The binder covers a mostly helical surface of the Ser/Thr protein kinase RdoA from an unclassified Paenibacillus, where aromatic and aliphatic side chains lie among polar and acidic ones. All structures and binding effects here come from prediction and scoring, not from measurement.

Target sequence: MDRLLDECQYSWYAEDIAIQLYYLLYVFGEDSKSERKVQYELFIKHFEQGYTEDGRHMPEGWKDQLGLFLRLREIIVFVGMHQSWDLSQPDDWTRDFLRDSRMRITKGVSLIDEF

Starting binder, 69 residues: SRRERIRRRLRAFPPGAAAFARRGRMSRSEARSARAMLPILREELGDDLTDEDVRTFLDNFLFFVRFFR

Predicted complex (target, then binder):
Amino acid sequence: MDRLLDECQYSWYAEDIAIQLYYLLYVFGEDSKSERKVQYELFIKHFEQGYTEDGRHMPEGWKDQLGLFLRLREIIVFVGMHQSWDLSQPDDWTRDFLRDSRMRITKGVSLIDEF
Amino acid sequence: SRRERIRRRLRAFPPGAAAFARRGRMSRSEARSARAMLPILREELGDDLTDEDVRTFLDNFLFFVRFFR
Repeated sequence: MDRLLDECQYSWYAEDIAIQLYYLLYVFGEDSKSERKVQYELFIKHFEQGYTEDGRHMPEGWKDQLGLFLRLREIIVFVGMHQSWDLSQPDDWTRDFLRDSRMRITKGVSLIDEF
Repeated sequence: SRRERIRRRLRAFPPGAAAFARRGRMSRSEARSARAMLPILREELGDDLTDEDVRTFLDNFLFFVRFFR
């Protein structure tokens, strides 16, 4: 029982974290790979610190599936933009964002795979 | 400049994002993640970070995570 509850809690947090991390790395911090790695490491550090201050412990290995969840989130965002946004005259950012998204989706990679 | 480029990122989403973002109270997870991101924002903007910059960042963040749930 305790192990099943822990795994449910782990999966919920990793999925929830992935969309928030997606915003940080893919939308806000788009500049260079080295800069994104620093942002990733700082986010993880501060997120874990906040979690620990609440009296909880992150399950060991919780970060192992973040790449998978980021790939899933990219597909969701990609589809959602095509469904809900007017893309007939995209600005430069939107065009480049979607081009880069399509490339990563096709390759089956996330931004953190080589971190 | 780096500051100007970062400030443009804070406003990348369309008008009305703030109203959409304010539809509900921040969840515990959203608040924890926002707290984890603020030091990153402070490092990028330094002493020039204003309350308005933080509010704009939070609005864009919440719009995004709620719109693409």

Every mutation is in the binder. Each mutant is compared with the parent sequence, the best design up to that point.

## Mutant 1

What happens when leucine 10 (helix 1) and phenylalanine 13 (the following loop) both become tyrosine?

Result: The mutant is a far poorer predicted binder, with no reliable placement. In the parent, Leu10 meets target Phe28, and Phe13 meets target Tyr23, Val27 and Trp85. Added hydroxyls may suit this hydrophobic patch badly.

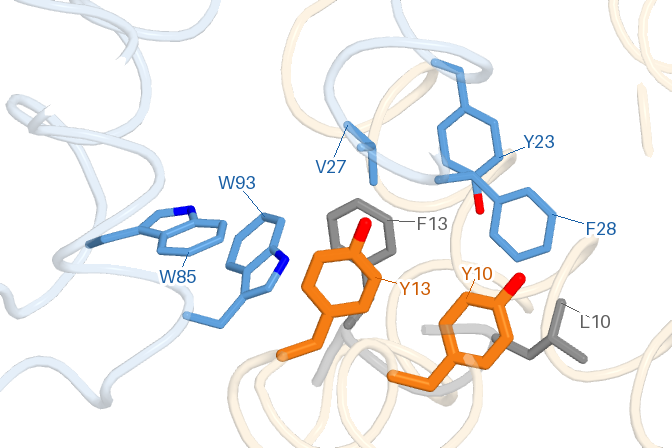
Tyrosines 10 and 13 near target Tyr23, Val27, Phe28 and Trp85, with old side chains gray, new ones orange and target residues blue. Each close-up shows one of several predicted models, with close polar atoms joined by dashes; the text counts only contacts that most of the models share.

## Mutant 2

How does helix 3 take arginine 32 to leucine and isoleucine 40 to methionine?

Result: This is a better predicted binder and becomes the parent sequence. Leu32 gives up a salt bridge to target Asp54, keeps Phe47 and Tyr51, and adds Gly50. Met40 retains target Leu24, Leu42 and Phe43 while reaching Gln39 and His46. Broader nonpolar contact may outweigh the lost charge pair.

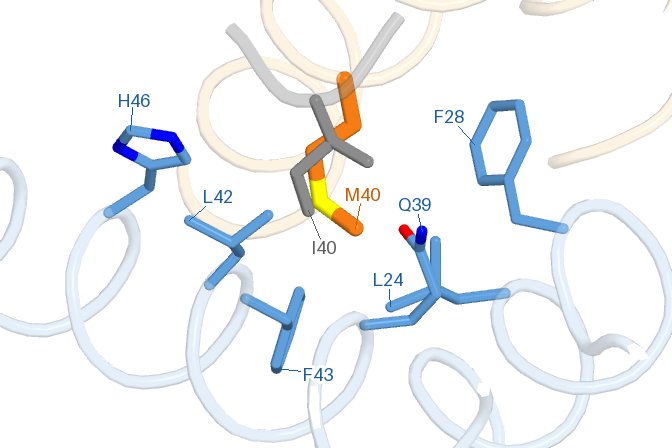
Isoleucine 40 to methionine among target Leu24, Gln39, Leu42, Phe43 and His46.

## Mutant 3

What about isoleucine 6 to valine in helix 1, with arginine 69 to methionine at the C-terminus?

Result: By the score it is far inferior, and its position is uncertain. Valine shortens a side chain resting on target Phe28, and methionine cannot form Arg69's salt bridge to target Asp16. Either could matter.

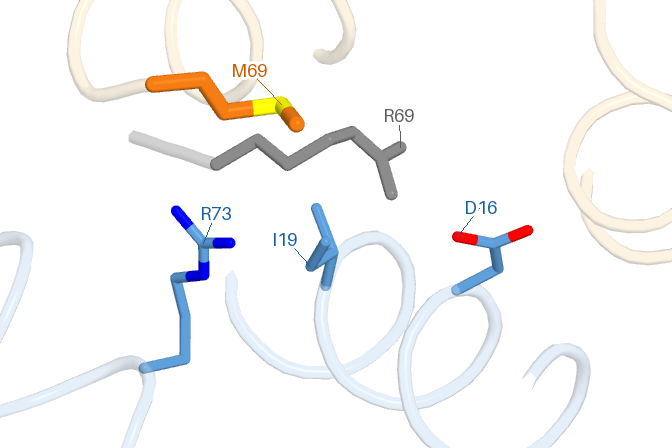
Arginine 69 to methionine near target Asp16, Ile19 and Arg73.

## Mutant 4

What follows from isoleucine 6 to valine, leucine 41 to phenylalanine (helix 3), and phenylalanine 63 to serine and phenylalanine 67 to leucine (helix 4)?

Result: A much poorer predicted binder emerges, without a dependable complex. Ile6 and Leu41 both contact target Phe28 in the parent, while Phe63 grazes target Trp85 and Phe67 meets Ser84. Valine 6 recurs, but is never tested alone.

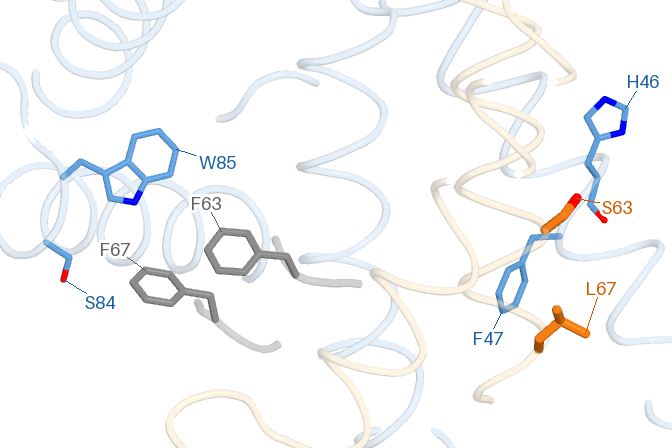
Serine 63 and leucine 67, laid onto the parent's pose, with target Ser84 and Trp85.

## Mutant 5

How do serine 29 to threonine (helix 3) and phenylalanine 63 to tyrosine fare?

Result: The pair is superior by the score and is carried forward. Thr29 keeps the hydrogen bond to target Gln20 and the contact with Tyr13, and adds Trp12, plausibly through its extra methyl. Tyr63 still only brushes target Trp85. The binder's Arg69 loses its salt bridge, so that link appears dispensable.

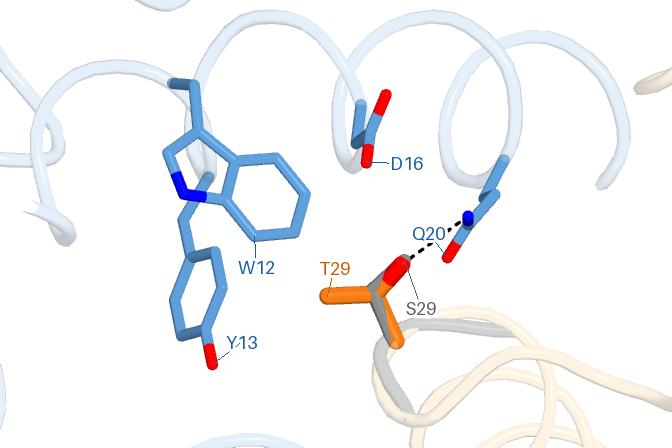
Serine 29 to threonine beside target Trp12, Tyr13, Asp16 and Gln20.

## Mutant 6

What comes of arginine 8 to alanine and leucine 10 to isoleucine in helix 1, plus alanine 31 to arginine and proline 39 to leucine in helix 3?

Result: Together they make a better predicted binder, the new parent sequence. Leu39 lies against target His46, which proline only skimmed, and may also steady the helix. Ile10 lightly touches target Val27, while Ala8 and Arg31 make no lasting contact. No mutation can be credited separately.

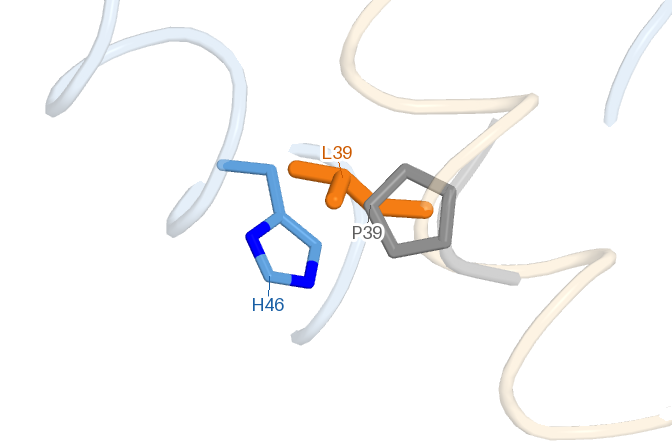
Proline 39 to leucine beside target His46.

## Mutant 7

What is the effect of arginine 2 to tyrosine (helix 1), with serine 33 to valine, methionine 40 to glutamine and glutamate 44 to aspartate (helix 3)?

Result: The mutant is far inferior by the score. Tyr2 loses a salt bridge to target Glu30, and Val33 a hydrogen bond to target Gln20. Gln40 abandons methionine's largely hydrophobic site, only grazing target Leu42, and Asp44 loses already faint contacts.

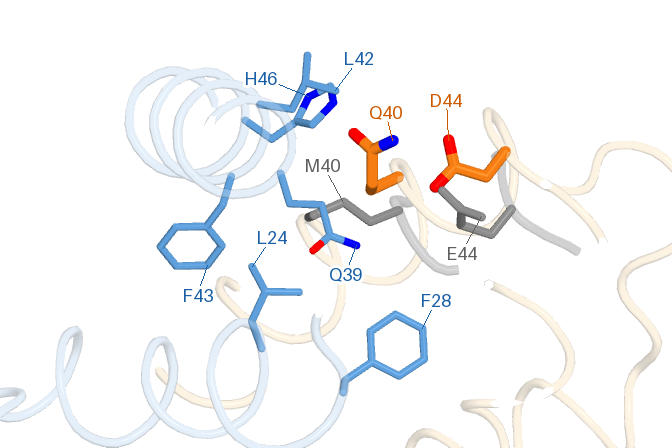
Glutamine 40 and aspartate 44 near target Phe28, Gln39, Leu42 and Phe43.

## Mutant 8

What if helix 3 carries serine 33 to lysine and leucine 41 to glycine?

Result: It is a far poorer predicted binder and cannot be placed with confidence. Ser33 sits against target Gln20, Phe43 and Phe47, probably too tight a space for lysine. Glycine removes the side chain that meets target Phe28.

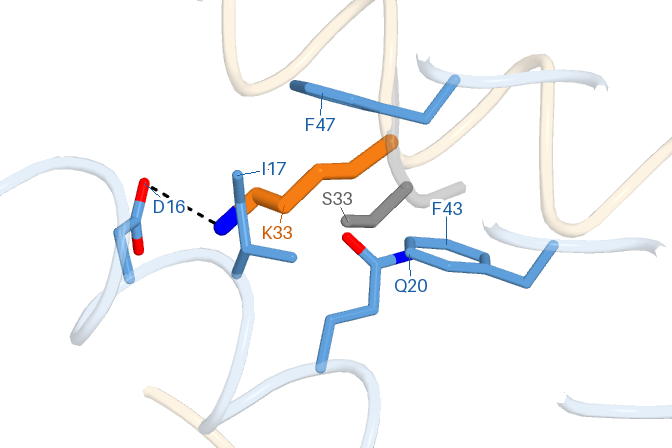
Serine 33 to lysine among target Gln20, Phe43 and Phe47.

## Mutant 9

How does the design respond to methionine 40 to arginine and asparagine 60 to serine (helix 4)?

Result: By the score, the mutant is greatly inferior. The binder shifts, and neither new residue holds a contact. Asn60 only brushed target Tyr23, so putting a charge into Met40's hydrophobic site is the likelier cause.

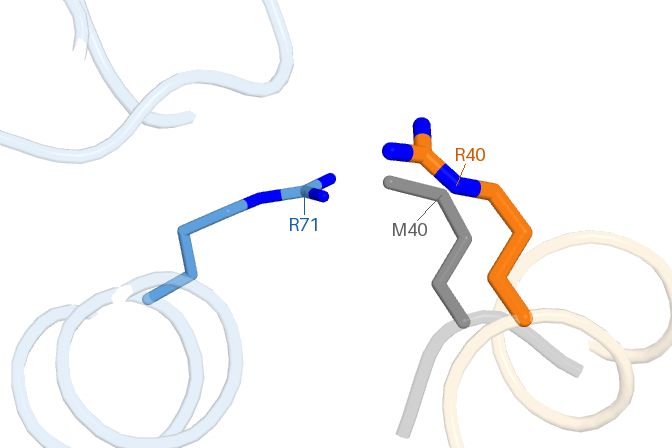
Methionine 40 to arginine with target Arg71, the old binder laid onto the new pose.

## Mutant 10

What do arginine 9 to alanine (helix 1) and alanine 36 to aspartate (helix 3) do?

Result: They give a much poorer predicted binder with no trustworthy pose. Alanine lacks Arg9's reach across target Tyr26, Val27 and Trp93. Aspartate may bury a charge where Ala36 fits against target Phe43 and His46.

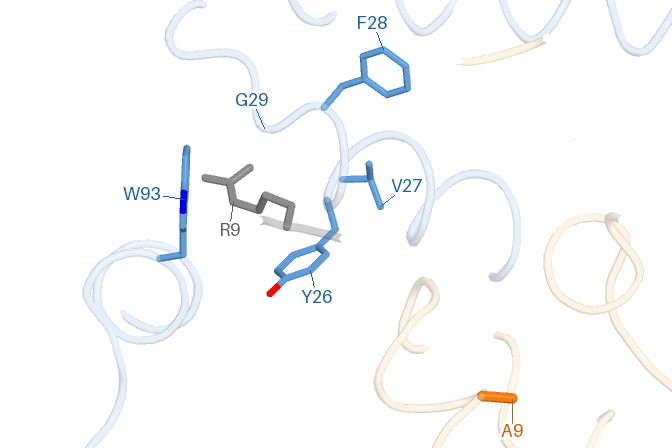
Arginine 9 to alanine, laid onto the parent's pose, near target Tyr26, Val27 and Trp93.

## Mutant 11

What about methionine 37 to tyrosine (helix 3) with phenylalanine 61 to methionine (helix 4)?

Result: This combination is far inferior by the score. Of Met37's target partners, Gln20, Leu24 and Phe43, tyrosine keeps only Leu24. Met61 retains target Tyr23 but loses Gln20. A rigid ring at 37 may crowd the interface.

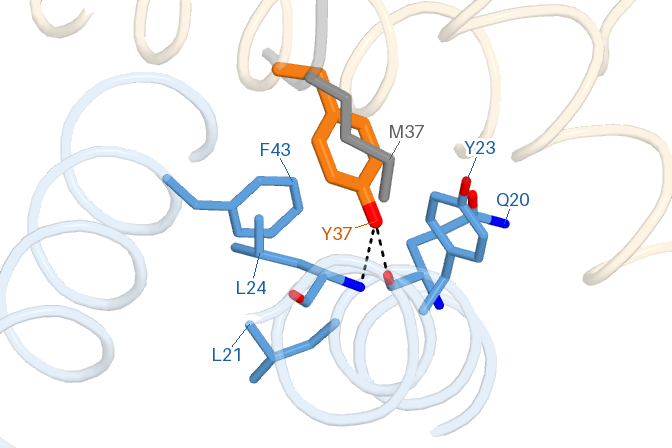
Methionine 37 to tyrosine near target Gln20, Leu24 and Phe43.

## Mutant 12

What happens when arginine 35 (helix 3), alanine 36 and arginine 69 all become lysine, with phenylalanine 61 to leucine?

Result: The mutant is a far poorer predicted binder, and its placement is unresolved. Arg35 bonds to target Glu53 and the His46 backbone in the parent, while Arg69 contributes little contact. Lys36 may overfill alanine's space, and Leu61 removes the ring against target Gln20 and Tyr23.

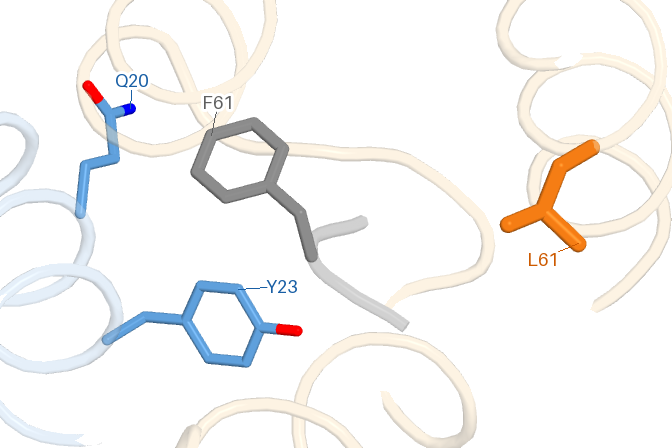
Phenylalanine 61 to leucine, laid onto the parent's pose, beside target Gln20 and Tyr23.

## Mutant 13

How does methionine 37 to glycine fare by itself?

Result: It is superior by the score and becomes the parent sequence. Gly37 gives up methionine's packing and only skims target Leu24 and Phe28. Meanwhile, the binder's Arg2 trades target Glu30 for Asp31, Glu35 and the Phe28 backbone. Removing bulk may let the binder settle differently, though the local contacts do not explain the gain.

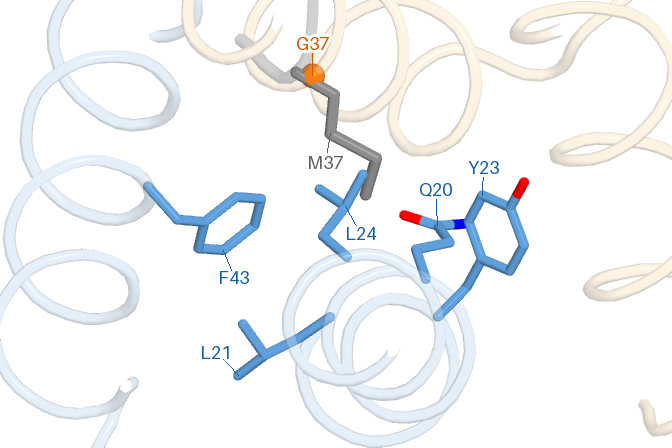
Methionine 37 to glycine near target Gln20, Leu24 and Phe43.

## Mutant 14

What follows from arginine 2 to threonine and arginine 5 to glutamate (helix 1), glutamate 30 to aspartate (helix 3) and phenylalanine 61 to tyrosine?

Result: A much poorer predicted binder results. Thr2 loses arginine's contacts, and Glu5 turns a salt bridge with target Asp31 into likely repulsion. Asp30 and Tyr61 each gain a hydrogen bond to target Gln20, while the binder's Thr29 loses its own.

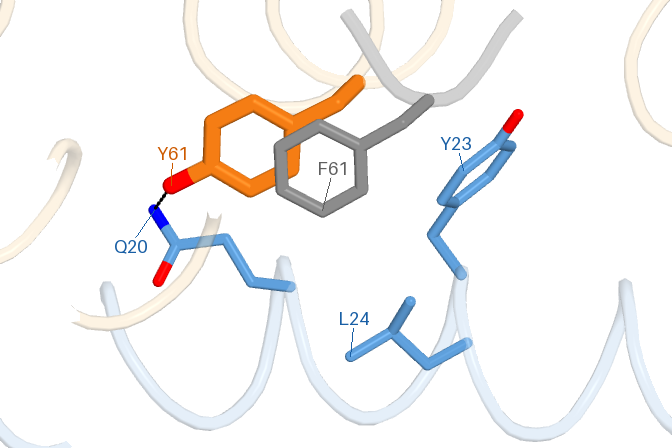
Phenylalanine 61 to tyrosine near target Gln20, Tyr23 and Leu24.

## Mutant 15

What comes of leucine 32 to phenylalanine and methionine 40 to aspartate?

Result: By the score, the pair is far inferior. Phe32 keeps leucine's target partners, Phe47, Gly50 and Tyr51. Short, charged Asp40 loses target Phe28 and Phe43 and scarcely reaches Leu42, making it the stronger suspect.

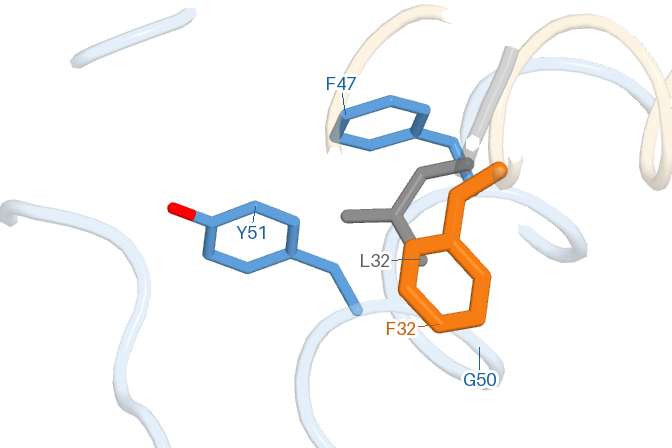
Leucine 32 to phenylalanine against target Phe47, Gly50 and Tyr51.

## Mutant 16

How does helix 3 take leucine 39 to tryptophan and glutamate 43 to glutamine?

Result: The mutant is about level by the score, so the parent stays. Trp39 keeps target His46 and adds Leu42, while Gln43 loses glutamate's contact with Leu42 and hydrogen bond to His46. Gain and loss may cancel.

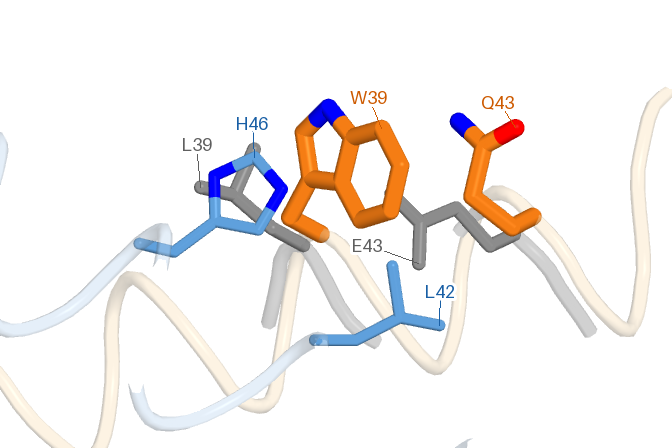
Tryptophan 39 and glutamine 43 beside target Leu42 and His46.

## Mutant 17

What if arginine 5 and leucine 39 both become phenylalanine?

Result: This is a far poorer predicted binder. Phe5 rests against target Glu30 but forfeits the salt bridge to Asp31. Phe39 still meets target His46, although the binder's Arg35 and Glu43 lose their hydrogen bonds to it. Since tryptophan was tolerated at 39, the lost charge seems likelier to be responsible.

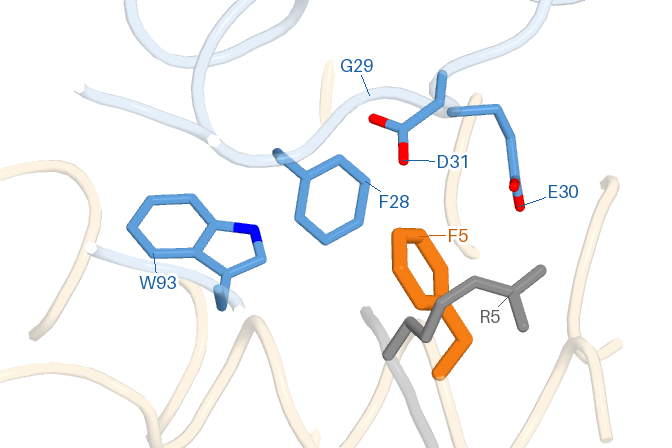
Arginine 5 to phenylalanine near target Glu30 and Asp31.

## Mutant 18

What is the effect of isoleucine 10 to methionine and leucine 32 to proline?

Result: The mutant is greatly inferior by the score, with no credible pose. In the parent, Ile10 meets target Val27, and Leu32 covers target Phe47, Gly50 and Tyr51. Proline, lacking a backbone hydrogen bond donor, probably distorts helix 3.

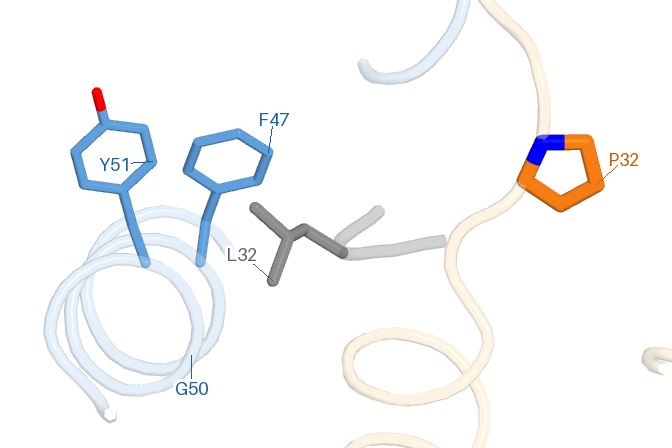
Leucine 32 to proline, laid onto the parent's pose, near target Phe47, Gly50 and Tyr51.

## The final design and what the target favors

The best design is mutant 13, which includes the mutations of mutants 2, 5 and 6. It is a far better predicted binder than the start, with a confidently modelled interface.

Final sequence: SRRERIRARIRAFPPGAAAFARRGRMSRTERLSARAGLLMLREELGDDLTDEDVRTFLDNFLYFVRFFR

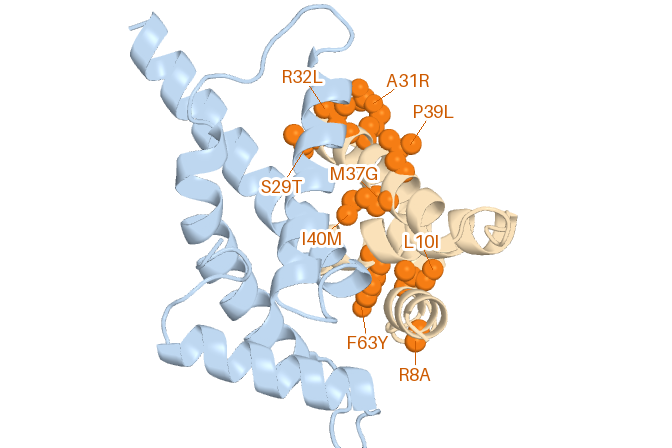
The final complex, with the target pale blue, the binder pale orange and side chains that differ from the start as orange spheres.

The predictions favor a hydrophobic center. Binder position 40 suits a long nonpolar side chain against target Phe28, Leu42 and Phe43. Binder Leu32 covers target Phe47 and Tyr51, Leu39 meets His46, and Ile6 and Leu41 flank Phe28. Binder phenylalanines 13, 61, 64 and 68 span the surface from target Tyr23 to Trp85, though the last two are never varied.

Small residues are favored along helix 3: threonine 29 and serine 33 to hydrogen bond with target Gln20, alanine at 36 and glycine at 37. Arginines at binder positions 2, 5 and 9 complement the acidic patch around target Asp31.

The predictions argue against polar or charged residues at 40, bulk or charge at 33 and 36, proline at 32, and replacing Phe61 or those arginines. These cautions all come from combined mutations, so each remains an inference.